The starting design is an 80-residue minibinder, three helices and a short strand, set against a ketopantoate reductase family protein from Lactobacillus helveticus (the sequence may be just one domain of it).

Target sequence: MKVTIVGGGNIGTQFAVHFAEKDHDVYIRTSKPSCFSSVLSIVNHNGDVIHQGKIKKATSSDKEAFENADLIFVTVPSFLMKKAADQMLPYLKKE

Starting design: QRILSDEEIKELSDMIIEVVKEIKEEEKDKGAIVIMYSDPSEMMREFKKLKDKGKLDEFKKRLKKEMLEFKKELEERKNQ

The predicted pose of the binder on its target:
Amino acid sequence: MKVTIVGGGNIGTQFAVHFAEKDHDVYIRTSKPSCFSSVLSIVNHNGDVIHQGKIKKATSSDKEAFENADLIFVTVPSFLMKKAADQMLPYLKKE
Amino acid sequence: QRILSDEEIKELSDMIIEVVKEIKEEEKDKGAIVIMYSDPSEMMREFKKLKDKGKLDEFKKRLKKEMLEFKKELEERKNQ
């Protein structure tokens, strides 16, 4: 499935890694795509990598993020929720 | 301080995918399923609470209901 994470926070990133580990096509919608490696890791308290996943793309493009998505997981602060909903609305139809 | 262990996050992630698949099999609309959490820590605490009570079936039912309700809200909003 195509899974899009909206929000580049720690919790959103953890879900992105787990979805990518299960071979989903993971996109991250973020205003700062250059801050993301294509390979994301979860580390334990000792610094050991315990999960690693390759995302398809981190992007600031609403089209790339939302077009043909199967799941959109939004974890942004409450004052950004309306904006996130408005940004995805044009792409929620099937094609 | 972590609310869910790594294995619990994996379990929650698997449940989310399972619910999405169930909805896509039941609905003819192939559009995206959207879940929105302004406070994902609260959602994770509720998952933990229900898991500790052996009531993850209740969490899964609530998650599916919320996804379906939000899908309807977004469809109505787009048509306006």

Every structure and binding effect described here comes from prediction, not measurement.

The binder's first helix lays I9, L12, S13 and I17 along target F15, H18 and F19, while D14 and K24 form salt bridges with target K22 and D70. Its strand pairs, backbone to backbone, with the target strand running from L71 to V74. The second helix brings P40 and M44 against target I11, and the third rests L74 on target L89 and L92. Each mutant is made from the best design so far, called the parent, and residues belong to the binder unless marked as the target's.

L74M, in the third helix, ranks better than the starting design. Methionine lies against target L89 and L92 just as leucine does, and nearby K78 now reaches target L89 too. The longer, more flexible side chain may settle more comfortably on this hydrophobic patch. This mutant becomes the parent.

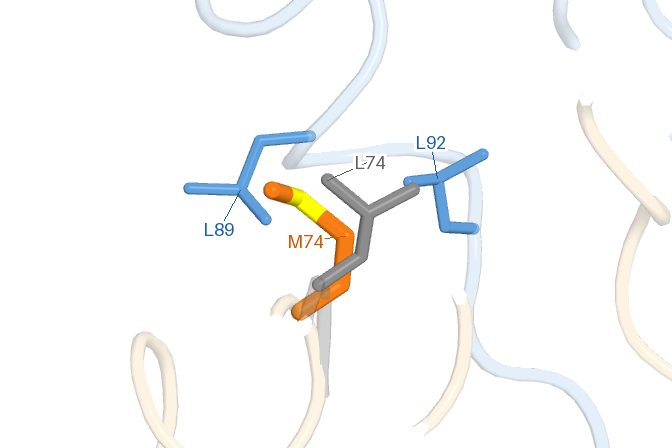
L74M beside target L89 and L92, with the old side chain gray, the new one orange and target residues blue. These views use one predicted model apiece and draw its polar contacts as dashes; the text follows the consensus of the predictions, so the two can differ.

K28Q, G31D and I35V together leave predicted binding about the same. In the loop, Q28 gives up a faint contact with target K94, while D31 meets target K93 and hydrogen-bonds to the backbone of target K94. On the strand, the smaller V35 keeps the backbone pairing but no longer reaches target L71. Gains and losses may cancel, and the parent stays.

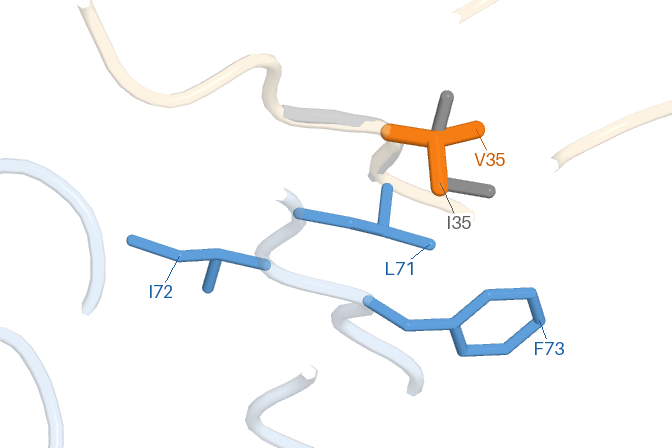
I35V with target L71, I72 and F73.

With R2V, Y37L and K78R, the design comes out level with the parent. Near the N terminus, V2 loses only glancing contacts, and in the third helix R78 trades target L89 for target K93. Just past the strand, L37 keeps tyrosine's contact with target F73 and its backbone hydrogen bond to target V74, so neither seems to need the ring. None of these is kept.

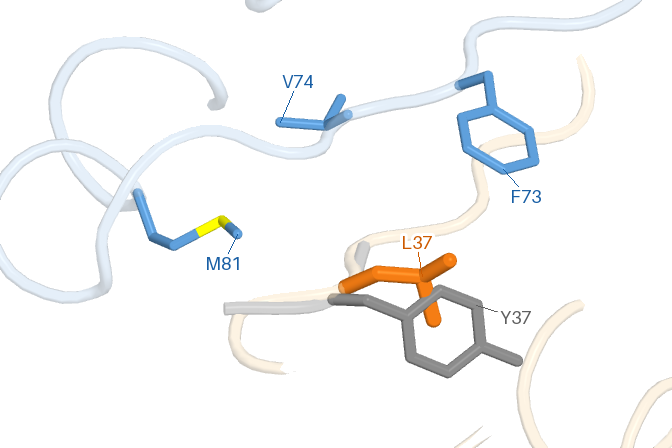
Y37L with target F73, V74 and M81.

The combination of L12W, D14E and V34N is predicted to weaken binding. The first-helix mutations preserve their contacts, W12 with target F15 and E14 with target K22. On the strand, however, V34 sits among target I72, M88 and L92, which asparagine only grazes. A polar amide on that greasy surface is the likeliest cost, although it is not tested alone.

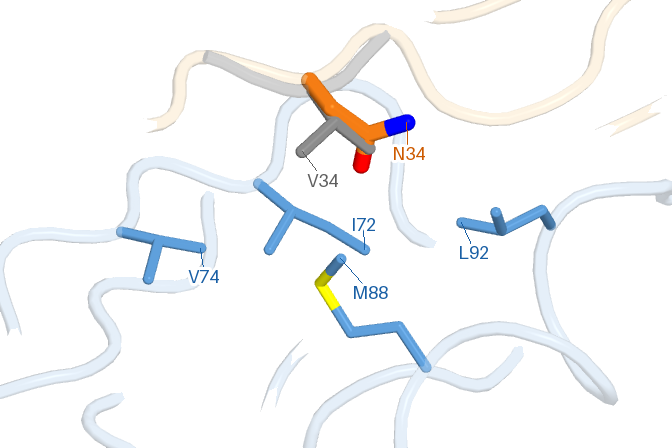
V34N with target I72, V74, M88 and L92.

P40V, in the second helix, makes no real difference to the ranking. Valine stays on target I11 but leaves target T75. Elsewhere, M36 picks up target A85 and M43 picks up target F73, while Y37 loses its hold on target F73 and V74. It looks like an even trade, and the parent is unchanged.

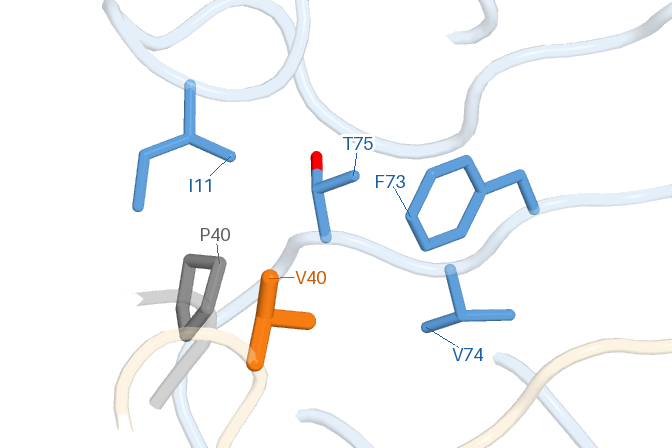
P40V with target I11, F73, V74 and T75.

The mutant carrying G31V, A32F and P40I comes out behind in the prediction. In the loop before the strand, A32 tucks against target A69 and I72 and shares a backbone hydrogen bond with target L92. F32 merely leans on that leucine, and V31 hardly engages. I40 adds target F15 and F73, but K21 and K24 lose their packing against the target. Extra bulk in the loop may be unseating its surroundings.

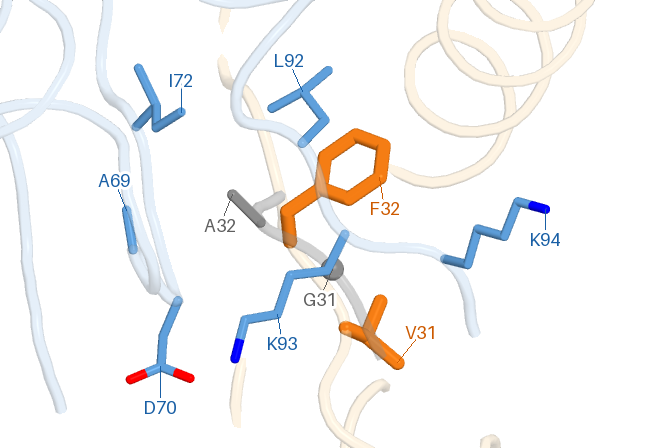
A32F and G31V with target A69, D70, I72, L92, K93 and K94.

S38Y, in the loop after the strand, is predicted to destabilize the complex. Tyrosine touches target S78, as serine does, so the large ring finds no new partner. Neighbouring Y37 loses target F73 and its backbone bond to target V74. Those losses also accompany the neutral P40V, however, so the contacts do not fully explain the drop.

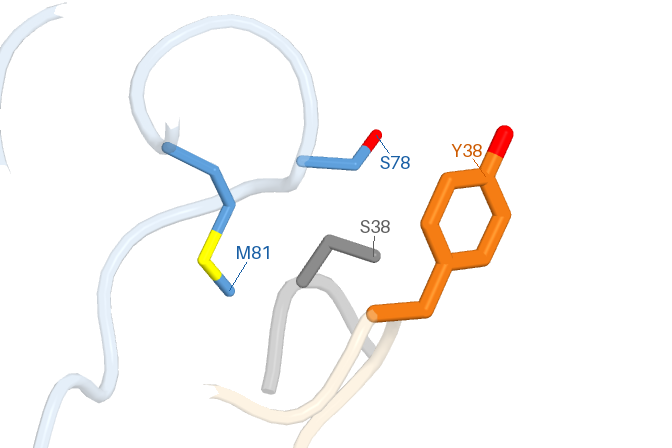
S38Y with target S78 and M81, the old binder laid onto the new pose.

Together, K10S, P40V and E75Q are predicted to boost binding. In the first helix, K10 holds a positive charge close to target K22, and serine replaces that likely repulsion with hydrogen bonding to the same lysine. V40 adds target F73 to proline's contacts with target I11 and T75. In the third helix, neutral Q75 settles against target E95, where glutamate has no lasting contact and would face a like charge.

Since P40V alone leaves the ranking unchanged, removing unfavourable charges is an attractive explanation, though neither charge change is isolated. All three mutations pass into the new parent.

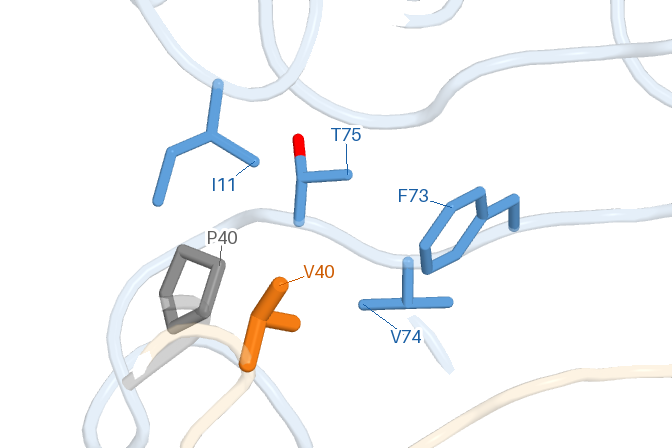
P40V with target I11, F73, V74 and T75.

M44T ranks far worse than this parent. From the second helix, methionine stretches across to target I11 and F15, whereas the short, polar threonine makes no stable contact with the target. Because this is a single mutation, it is good evidence that hydrophobic reach matters here, and M44 stays.

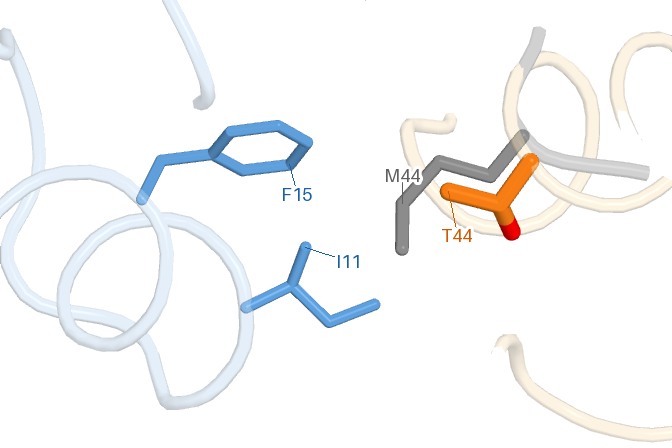
M44T with target I11 and F15.

Predicted binding holds steady with D6N, I9S and I35L. In the first helix, N6 still lies against target I50 and H51 but drops aspartate's hydrogen bonds to target H18 and H51. S9 exchanges isoleucine's packing on target Q14, F15 and H18 for a hydrogen bond to that last histidine. L35 keeps the strand pairing but loses target L71. New contacts from S10 and S13 may help compensate, and the parent is retained.

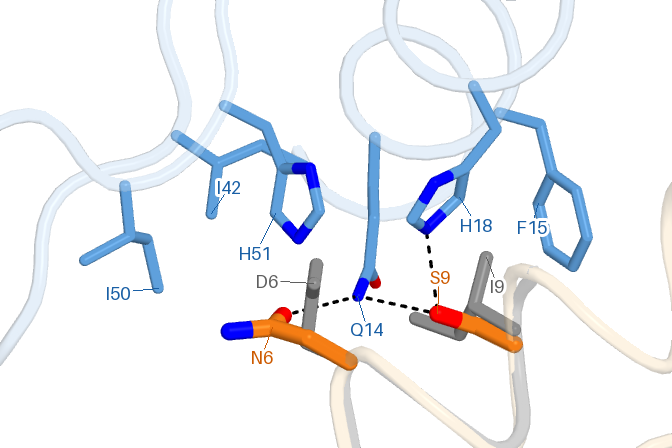
D6N and I9S with target Q14, F15, H18, I42, I50 and H51.

A mutant combining M36L, S38V, K65E and K78L is predicted to strengthen binding. M36 lies against target V74, M81, A84 and A85, but L36 does a different job: it pairs with the backbone of target I72 and V74 and touches target F73. That is the role I35 plays in the parent, so the strand has slipped by one residue. In step with this, I33 takes over from A32 against target A69.

In the third helix, L78 gives up lysine's hydrogen bonds to the target backbone but stays on target L89, L92 and K94, a partly hydrophobic surface that may suit leucine. V38 only brushes the target, and E65, like the lysine it replaces, has no steady partner there. No single mutation can take the credit, and all four are carried forward.

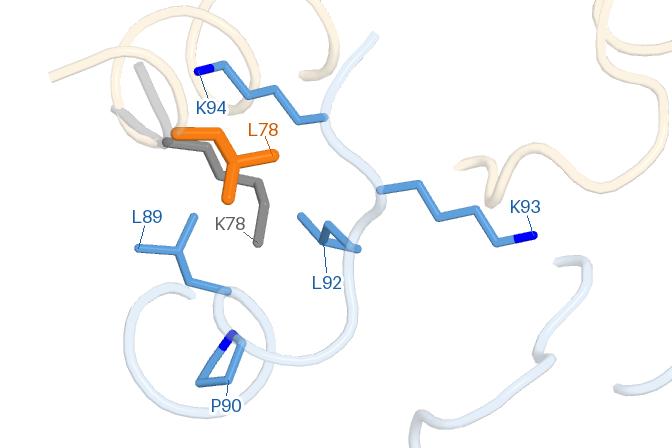
K78L with target L89, P90, L92, K93 and K94.

M74W is predicted to diminish binding sharply. In this parent, the third-helix methionine nestles among target A85, M88, L89 and L92, while tryptophan reaches only the leucines. Leucine, methionine and tryptophan are all hydrophobic, so their differing outcomes probably reflect shape: a flexible chain can follow a groove that a broad, rigid ring cannot.

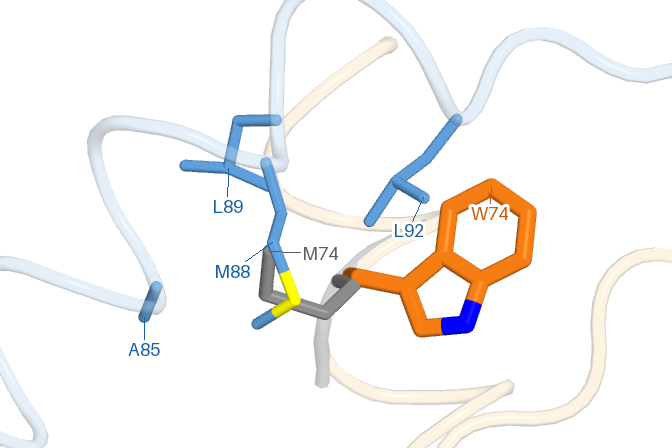
M74W with target A85, M88, L89 and L92.

D14E, in the first helix, ranks about the same as the parent and is not adopted. The longer glutamate still touches target K22 but does not keep aspartate's salt bridge. The precise geometry of this charge pair seems to matter little.

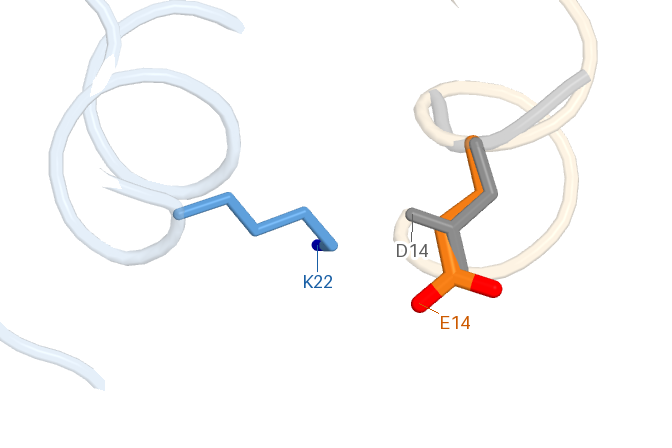
D14E with target K22.

With Q75R, the design ranks worse. From the third helix, glutamine hydrogen-bonds to the backbone of target K93 and E95, at the end of the target chain. Arginine might look like a natural partner for that glutamate, yet it finds no lasting contact. A well-placed amide appears to be worth more here than an opposite charge.

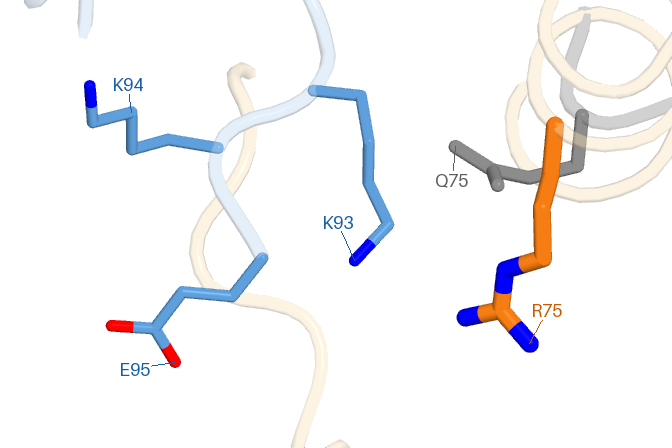
Q75R with target K93, K94 and E95.

D14L, L36V and Q75E together come out far behind in the prediction. L14 still touches target K22 but cannot form a salt bridge. On the strand, V36 loses both the backbone pairing with target I72 and V74 and the contact with target F73. E75 lets go of the target's tail, perhaps repelled by target E95. Separate parts of the interface suffer at once, so the blame cannot be apportioned.

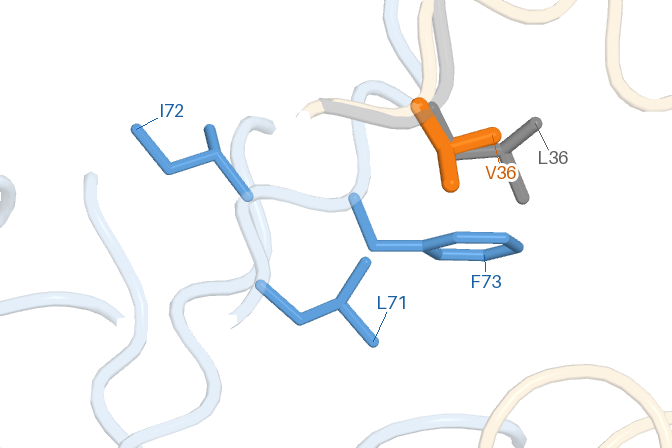
L36V with target L71, I72 and F73.

Q75M is predicted to weaken binding. Methionine rests against target K94, but its side chain cannot donate glutamine's hydrogen bonds to the backbone of target K93 and E95. Farther away, L36 and Y37 lose contacts with target V74. As with arginine, the result suggests that the amide itself is useful, and the parent keeps Q75.

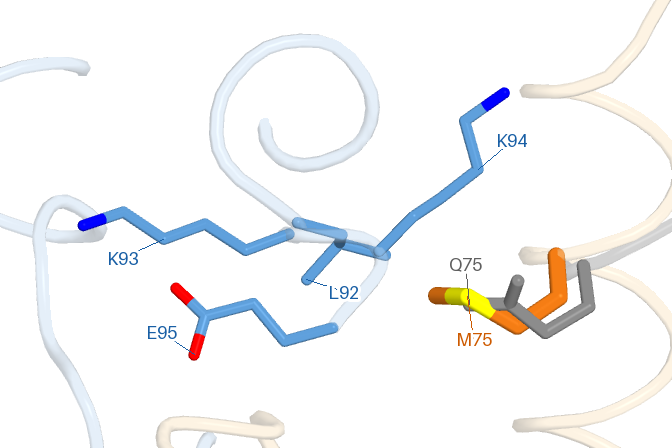
Q75M with target L92, K93, K94 and E95.

The best design overall carries K10S, M36L, S38V, P40V, K65E, L74M, E75Q and K78L. It ranks far better than the starting design, and its interface is predicted with confidence.

Final design: QRILSDEEISELSDMIIEVVKEIKEEEKDKGAIVILYVDVSEMMREFKKLKDKGKLDEFKKRLKEEMLEFKKEMQERLNQ

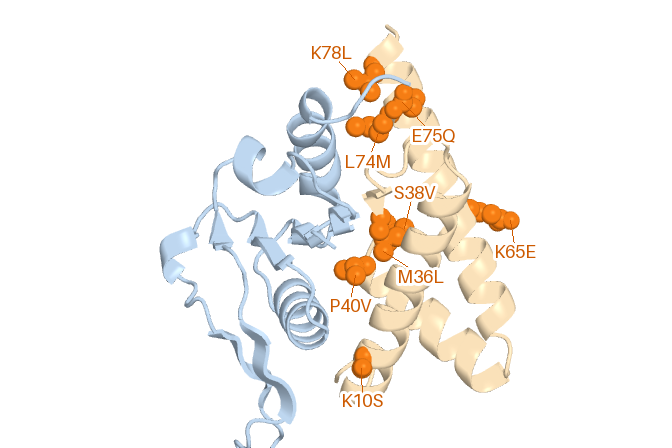
The whole final complex, with the target pale blue, the binder pale orange and side chains that differ from the start as orange spheres.

For this target, the predictions favor a paired strand flanked by well-fitted hydrophobic side chains. In the final arrangement, V34 and L36 supply the backbone pairing, I33 and I35 cover the patch around target I72 and L92, and Y37 lies against target M81 and A85. Long, flexible methionines are favored at position 44, against target I11, and at position 74, among target A85, M88, L89 and L92, with L78 alongside. The first helix covers target F15, H18 and F19 and appears to tolerate some change at positions 6 and 9.

Around the edges, the favored design places a small, neutral hydrogen-bonding residue at position 10 and an acid at position 14, both facing target K22, and a glutamine at position 75 to hold the backbone of the target's tail. The predictions argue against a short polar residue at 44, bulky aromatics at 38 or 74, and arginine or methionine at 75. More tentatively, since the evidence comes from combined mutations, they also discourage crowding the loop before the strand, putting polar groups on the strand's hydrophobic face, disrupting its backbone pairing, and setting like charges beside target K22 or E95.